# Nanobody mutations at the surface of a CBS domain-containing protein

The target was a CBS domain-containing protein from Actinomycetota, and the sequence used may represent one domain of it.

Target sequence: MATIGDVMTKDVVTLSSDSTVSDAAQVMVQGGFGSVIVVHGRILLGILTERDVLRAAASEEDLRSASVERWMTPDPDTSGPDLDTEEAAGLMLSRGYRHLPVVVDGDLVGMASLRDVLSARIARR

The site was largely helical, with contributions from strands and loops, and combined hydrophobic side chains with charged ones. The binder was a nanobody (VHH), numbered here sequentially rather than by an antibody scheme.

Starting nanobody: QVQLVESGGGLVQAGGSLRLSCAASGFTFDIILLAWFRRAPGKEREFVAAIDYDTGVTFYTDSVKGRFTISRDHAKNTVSLQMNSLRPEDTAVYYCAAIGEHPLSDELERYWGQGTRVTVSA

Co-folded model of the target and the binder:
């Protein structure tokens, strides 16, 4: 009944592919996020997490010049907006995903959390 | 340490029923779901059913909806899967799982039992 498009957050905080790991850390701290989506224009490229930032810091690389592209997980699994929320939950639970980026023809259009998908009763912006 | 022990598997004829049970212990504060997964011969482990740890809201994959019921006894820290109208394609090793959030990752933490075998004969 409900689709991923019905429950996803449309105002996704992103970073451009030419951003640094320091930029990512700043966004995470200021927004309270555990991850950030990396894009080129509207095209989804990857996801960078707090653990990725920690790994980069542990490598002794200067985070102010370290590329998010180098440290991100590239080509994450995604969904289209028409996927049923029950199917989405199955996918996320089977693969271990907390968040599922939503794309149309490679363009990032939203993000759904496992909580969003499980609730199915709450529309999110 | 999280420990999950499944029981109740066995051989049953198509159309029959089985009840699986899972005793769970050692949970941390961050567990969000209790769940059942299954792995059929030659296939990947797939989601079957889940129950929200706090609210009790249930969730099922399409192929089992209406036939399987997940339930929990919070006082006994057990989760059960009542499987009715069984079909040969339900043949699999069934795994109990506890699902939590990893604080430093965009991944779920998944804790697995050793599994219990269910065989549904035609």
């Amino acid at each position: 009944m409900a689709t991923i498009g019905d429950v996803m957050t449309k105002d996704v905080v992103t970073l451009s592919s030419d951003s640094t790991v320091s930029d990512a850390a700043q966004v995470m701290v200021q927004g309270g996020f555990g991850s950030v989506i990396v894009v080129h224009g509207r095209i989804l490229l990857g996801i960078l997490t707090e653990r990725d930032v920690l790994r980069a810091a542990a490598s002794e690389e200067d985070l102010r010049s370290a590329s998010v592209e180098r440290w991100m997980t590239p080509d994450p699994d995604t969904s289209g907006p028409d996927l049923d929320t029950e199917e989405a939950a199955g996918l996320m639970l089977s693969r271990g995903y907390r968040h599922l980026p939503v794309v149309v023809d490679g363009d990032l259009v939203g993000m759904a959390s496992l909580r969003d998908v499980l609730s199915a009763r709450i529309a999110r912006r | 340490q999280v420990q999950l022990v499944e029981s109740g598997g066995g051989l049953v004829q198509a159309g029959g029923s089985l009840r699986l049970s899972c005793a769970a212990s050692g949970f941390t504060f961050d567990i969000i779901l209790l769940a059942w997964f299954r792995r059929a011969p030659g296939k990947e482990r797939e989601f079957v059913a889940a129950i929200d740890y706090d609210t009790g809201v249930t969730f099922y994959t399409d192929s089992v909806k209406g036939r399987f019921t997940i339930s929990r006894d919070h006082a006994k820290n057990t989760v059960s899967l009542q499987m009715n109208s069984l079909r040969p394609e339900d043949t699999a090793v069934y795994y109990c799982a506890a699902i939590g959030e990893h604080p430093l990752s965009d991944e779920l933490e998944r804790y697995w039992g050793q599994g219990t075998r269910v065989t549904v004969s035609a």

All structures and changes in binding came from a computational assessment of predicted interfaces, and none was measured.

In the starting model, binder Leu33, Phe37, Phe47 and Leu108 gathered around target Leu93, while binder Leu33 and Phe59 lay against target Leu118. Salt bridges joined binder Asp52 to target Arg115 and binder Lys65 to target Glu86. The nanobody's third binding loop, CDR3, ran along target Gly96 to His99 and reached Arg51.

## CDR3 along the target loop and the neighbouring leucine patch

In round 1, the binder mutations L33M in CDR1 and D106Q in CDR3 were predicted to weaken binding. Leu33 had rested against target Leu93 and Leu118, and Asp106 had hydrogen-bonded to target His99. Both replacements were longer and may have fitted poorly, but the variant could not be placed reliably on the target, so the cause remained unclear. The starting design was kept.

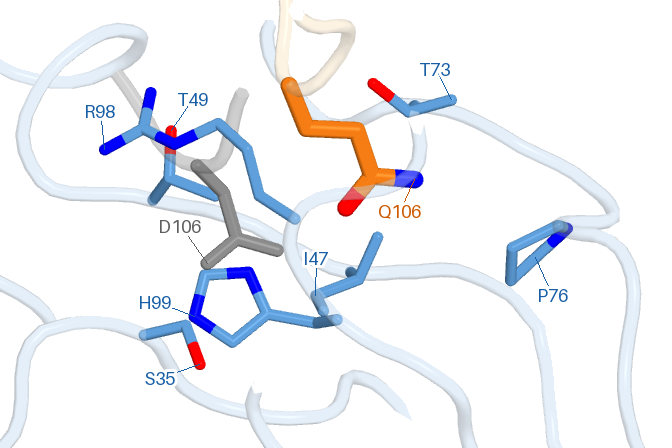
Binder mutation D106Q near target Thr49, Arg98 and His99, with the old side chain in gray, the new one in orange and target residues in blue. These views use one predicted model apiece and draw its polar contacts as dashes; some don't hold up in repeat predictions, and the text doesn't count them.

In round 2, predicted engagement of the target by the R110Y variant was essentially unchanged. Binder Arg110 had hydrogen-bonded to the backbone of target Ser94. Tyrosine bonded instead to the backbone of target Leu93 and Gly96, and both side chains lay against Gly96. One way of holding the backbone apparently substituted for another, and the mutation was not retained.

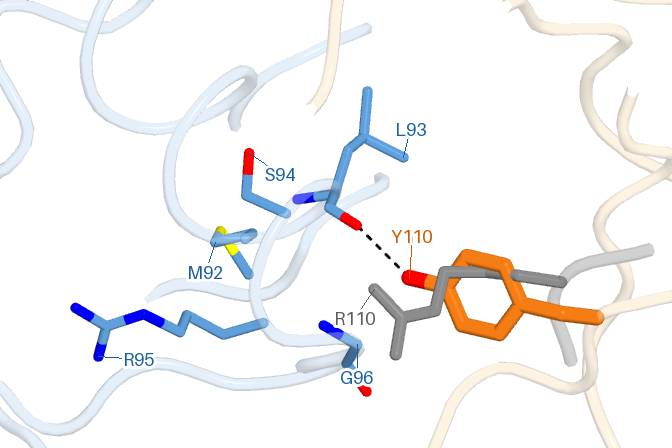
Binder mutation R110Y beside target Leu93, Ser94 and Gly96.

In round 3, the modelled interface for L33F with D106F was likely worse than that of the best design so far, still the starting nanobody. No dependable arrangement of the complex emerged. Phenylalanine could not reproduce the side-chain hydrogen bond from Asp106 to target His99, and a ring at position 33 may have crowded the target's leucines. As in round 1, the two effects could not be separated, and the pair was discarded.

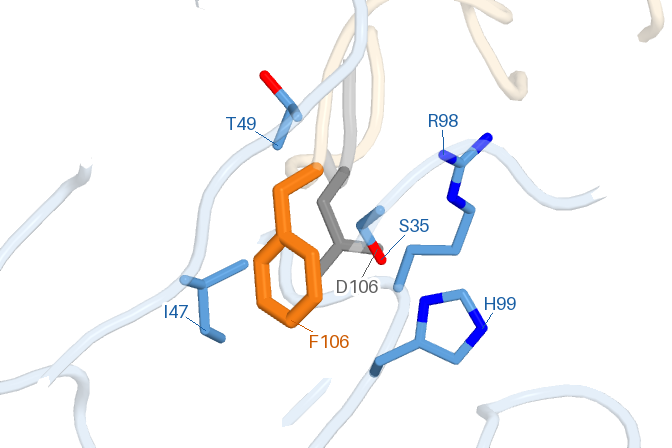
Binder mutation D106F near target Ser35, Ile47, Thr49 and His99.

In round 4, F59L in CDR2 and L108I in CDR3 left predicted binding about as it was. Binder position 59 moved from target Leu118 to Glu86, Ala89 and Arg121. Ile108 kept the backbone hydrogen bond with target Gly96 and the packing against Leu93 and Arg98, but lost Tyr97 and Leu114. New contacts elsewhere, including a salt bridge from binder Glu101 to target Arg115, may have offset the losses. Neither mutation was carried forward.

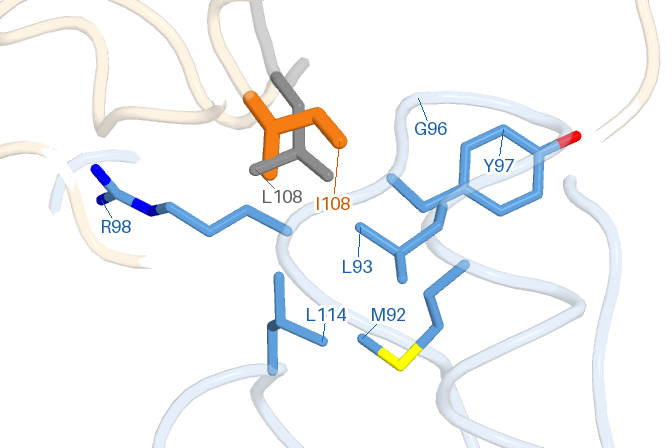
Binder mutation L108I among target Leu93, Gly96, Tyr97, Arg98 and Leu114.

## Around target Arg98, Arg115 and Gly96

In round 5, predicted engagement by the variant carrying L33V and E101Y strengthened. The smaller Val33 still reached target Leu93 and Leu118. Tyr101 lay against target Arg98, as glutamate had, and added a hydrogen bond to the backbone of target Arg115. The backbone of binder Tyr60 also bonded to target Glu86, binder Ser105 met target Arg51, and binder Asp62 no longer sat close to the like-charged Glu86. A shorter side chain at position 33 may have let the nanobody settle more favorably. This variant became the best design so far.

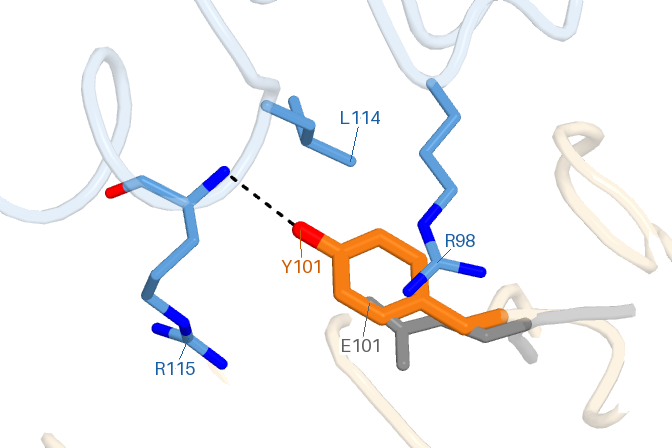
Binder mutation E101Y beside target Arg98, Leu114 and Arg115.

In round 6, the computed interface for Y101E with R110Y was likely on a par with that of the best design so far. The restored Glu101 formed salt bridges with target Arg98 and Arg115, and Tyr110 again bonded to the backbone of target Leu93 and Gly96. Because R110Y alone had been neutral, the result suggested that the previous gain owed more to Val33 than to Tyr101. Neither mutation was adopted.

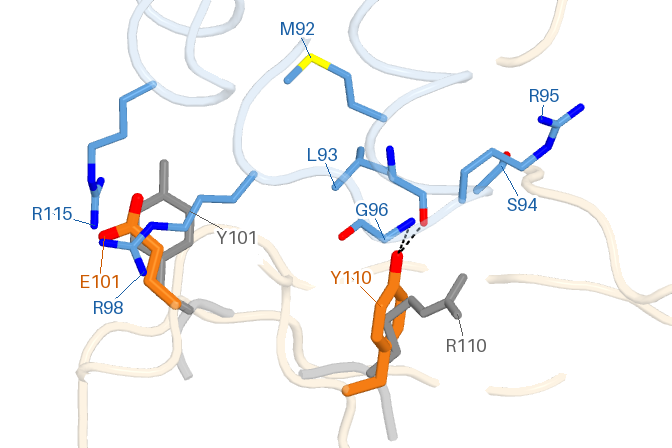
Binder mutations R110Y and Y101E with target Leu93, Gly96, Arg98 and Arg115.

In round 7, D52W in CDR2 and E107W in CDR3 were predicted to weaken binding greatly. Binder Asp52 had formed a salt bridge with target Arg115, whereas Glu107 had only grazed target Gly96 and Arg98. The model gave no trustworthy placement for the variant. Loss of the charge pair and the bulk of the tryptophans were both plausible causes, and the mutations were dropped.

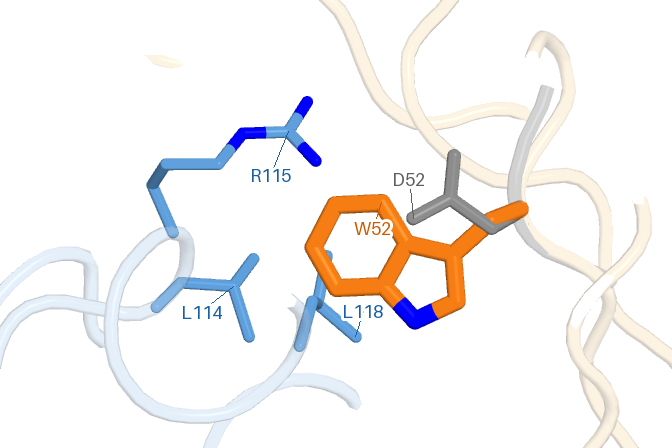
Binder mutation D52W near target Leu114, Arg115 and Leu118, with the variant superimposed on the earlier design's pose.

In round 8, modelled engagement by the variant carrying E107R and R110Y increased. Unlike the glutamate, binder Arg107 settled against target Gly96 and Tyr97. Tyr110 made its familiar bonds to the target backbone, while binder Ser105 lost contact with target Arg51. The earlier neutrality of R110Y pointed to Arg107, whose long side chain may have covered the loop better, although E107R was never tested alone. Both mutations entered the best design so far.

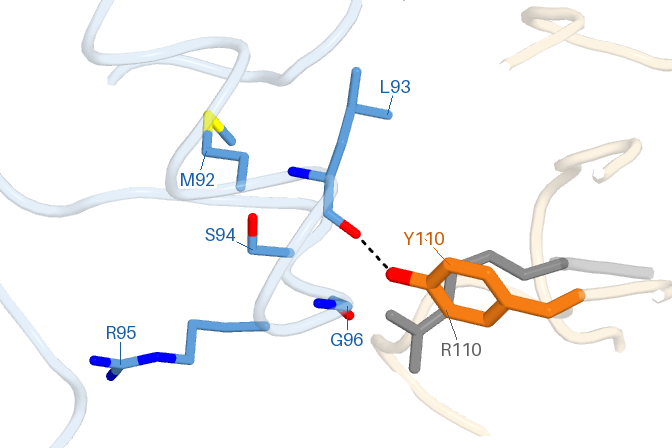
Binder mutation R110Y alongside the target segment from Met92 to Gly96.

## The Glu86 and Arg51 flanks and the patch between them

In round 9, the predicted interface for F59Y with R107H was likely far worse than that of the best design so far. Binder Tyr59 gained a hydrogen bond to the backbone of target Leu118 but lost contact with Glu86, and the backbone bond from binder Tyr60 to Glu86 disappeared too. His107 only skimmed the target loop against which arginine had packed. The new hydrogen bond apparently did not repay these losses, and the variant was rejected.

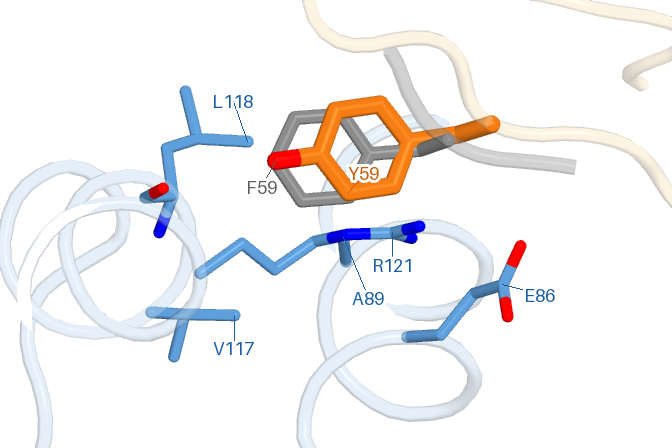
Binder mutation F59Y among target Glu86, Ala89, Leu118 and Arg121.

In round 10, the CDR3 mutations L104I and Y110F sharply weakened predicted binding. By this stage binder Leu104 made only marginal contact with target Arg51 and Arg55, while Tyr110 bonded to the backbone of target Leu93 and Gly96. Phenylalanine lacked the hydroxyl for those bonds, and the β-branched isoleucine may have altered the shape of CDR3. Without a reliable structure, neither explanation could be confirmed. Both mutations were set aside.

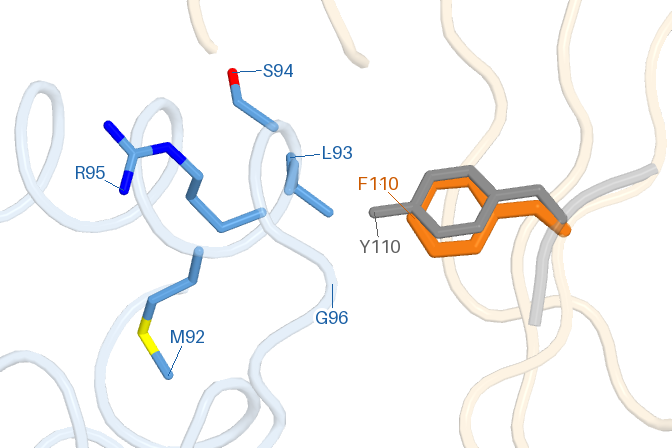
Binder mutation Y110F near target Leu93, Ser94 and Gly96, with the variant overlaid on the earlier design's pose.

In round 11, computed engagement by the L104G variant held roughly steady. Leucine had brushed target Arg51 and Arg55, and glycine only brushed target Glu50. The side chain therefore seemed to contribute little in this design, but removing it brought no clear benefit, and Leu104 stayed.

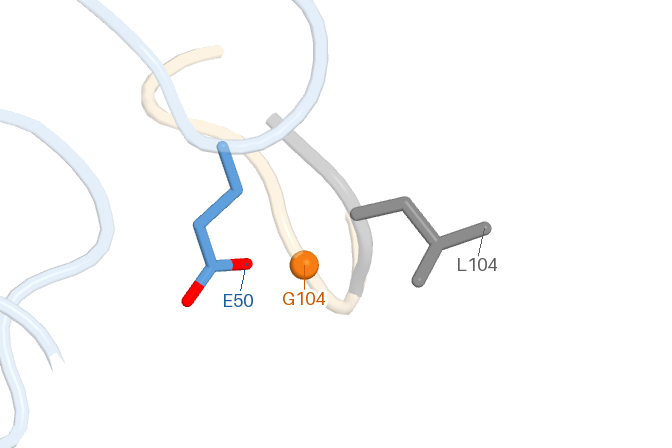
Binder mutation L104G near target Glu50, with the old binder overlaid on the new pose.

In round 12, the modelled interface for V33S with Y101Q was likely much poorer than that of the best design so far. Binder Ser33 lost target Leu118 and scarcely reached Leu93, and Gln101 made only glancing contact with target Arg51 and Arg98. Binder Phe47 also slipped from target Leu93 to Ser94, and the links from binder Asp52 to target Arg115 and from binder Tyr60 to target Glu86 were lost. A small polar residue probably suited the leucine patch badly, though reduced packing at position 101 may have contributed. The pair was not kept.

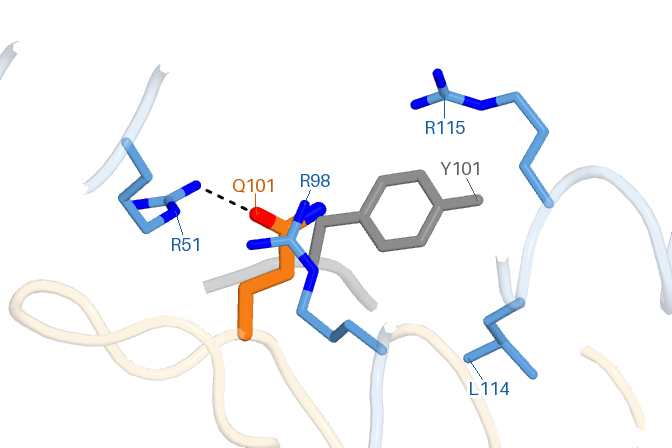
Binder mutation Y101Q with target Arg51, Arg98, Leu114 and Arg115.

In round 13, the CDR3 mutation H102E was predicted to strengthen binding. Binder His102 had by then been linked to target Arg51 through a backbone hydrogen bond, whereas Glu102 formed a salt bridge with it. Binder Leu104 also came to rest against target Glu50, and binder Asp106 gained a backbone-to-backbone hydrogen bond with target Arg98. The complementary charge probably helped seat the surrounding loop. This mutation joined the best design so far.

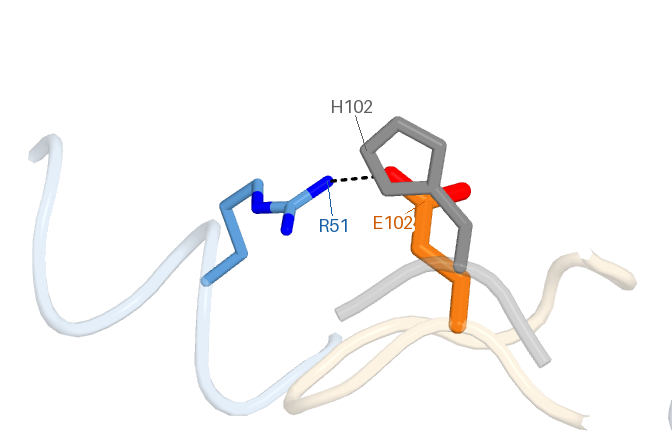
Binder mutation H102E beside target Arg51.

## CDR1 beside target Leu118

In round 14, predicted engagement by the variant carrying V33I and Y101V fell steeply. Binder Ile33 kept target Leu93 but lost Leu118, while Val101 still lay against target Arg98. Binder Phe59 and Tyr60 both lost their contacts with target Glu86, although a like-charge approach between binder Asp62 and target Glu87 was relieved. Either the larger residue at 33 or the smaller one at 101 may have shifted the nanobody, and neither was retained.

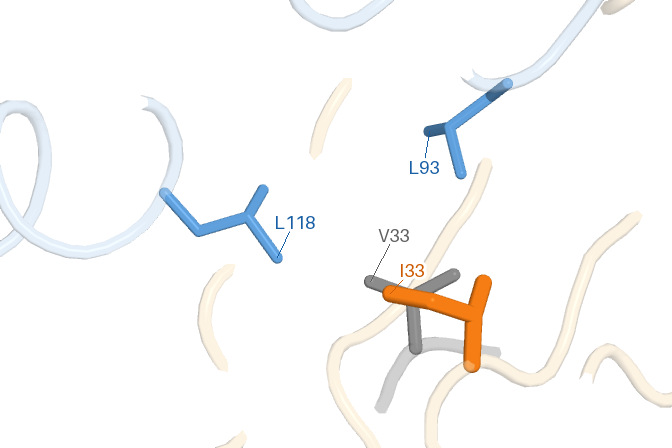
Binder mutation V33I beside target Leu93 and Leu118.

In round 15, the computed interface for I32Q was likely about equal to that of the best design so far. Binder Ile32 had sat at the fringe of target Leu114, Arg115 and Leu118, and glutamine added a hydrogen bond to Arg115. A bond at the rim may gain little over bonding to water. Ile32 was kept.

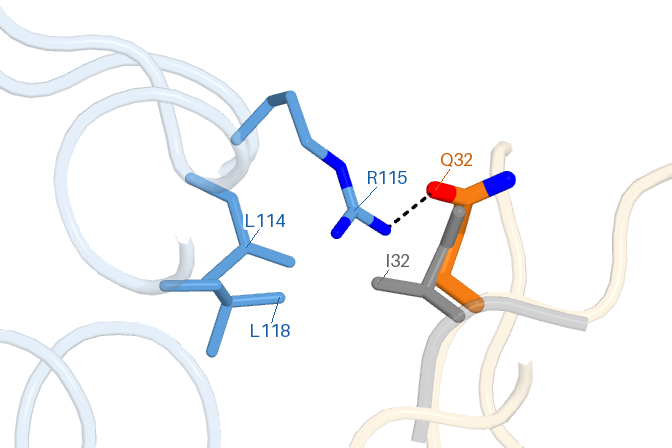
Binder mutation I32Q near target Leu114, Arg115 and Leu118.

## The interface as a whole

The best design overall came from round 13 and carried L33V, E101Y, H102E, E107R and R110Y. It was predicted to bind far better than the starting nanobody, and its interface was modelled with confidence.

Final nanobody: QVQLVESGGGLVQAGGSLRLSCAASGFTFDIIVLAWFRRAPGKEREFVAAIDYDTGVTFYTDSVKGRFTISRDHAKNTVSLQMNSLRPEDTAVYYCAAIGYEPLSDRLEYYWGQGTRVTVSA

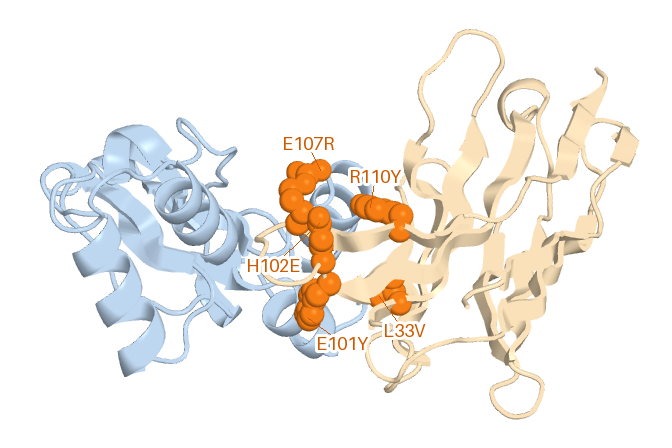
The whole final complex, with the target in pale blue, the binder in pale orange and the side chains that differ from the start as orange spheres.

The predictions favored close-fitting hydrophobic cover for target Leu93 and Leu118, supplied by binder Val33, Phe47, Phe59, Ile99 and Leu108. Around this patch they favored complementary charges, with binder Glu102 facing target Arg51, Asp52 facing Arg115 and Lys65 facing Glu86. Of these, only Glu102 was supported by a single mutation. Along target Gly96 to His99, the preferred CDR3 made backbone hydrogen bonds through Asp106 and Leu108. It also carried a long side chain such as arginine at 107, tyrosine or glutamate at 101, and a hydrogen-bond donor such as tyrosine or arginine at 110. Binder positions 32 and 104 tolerated glutamine and glycine, respectively.

The evidence on what to avoid came from paired mutations and was therefore less specific. The predictions disfavored variants with a bulkier or polar replacement at binder position 33, without the aspartates at 52 or 106, or without a donor at 110. They also disfavored variants that lost the backbone bond from binder Tyr60 to target Glu86, even when a new hydrogen bond formed elsewhere.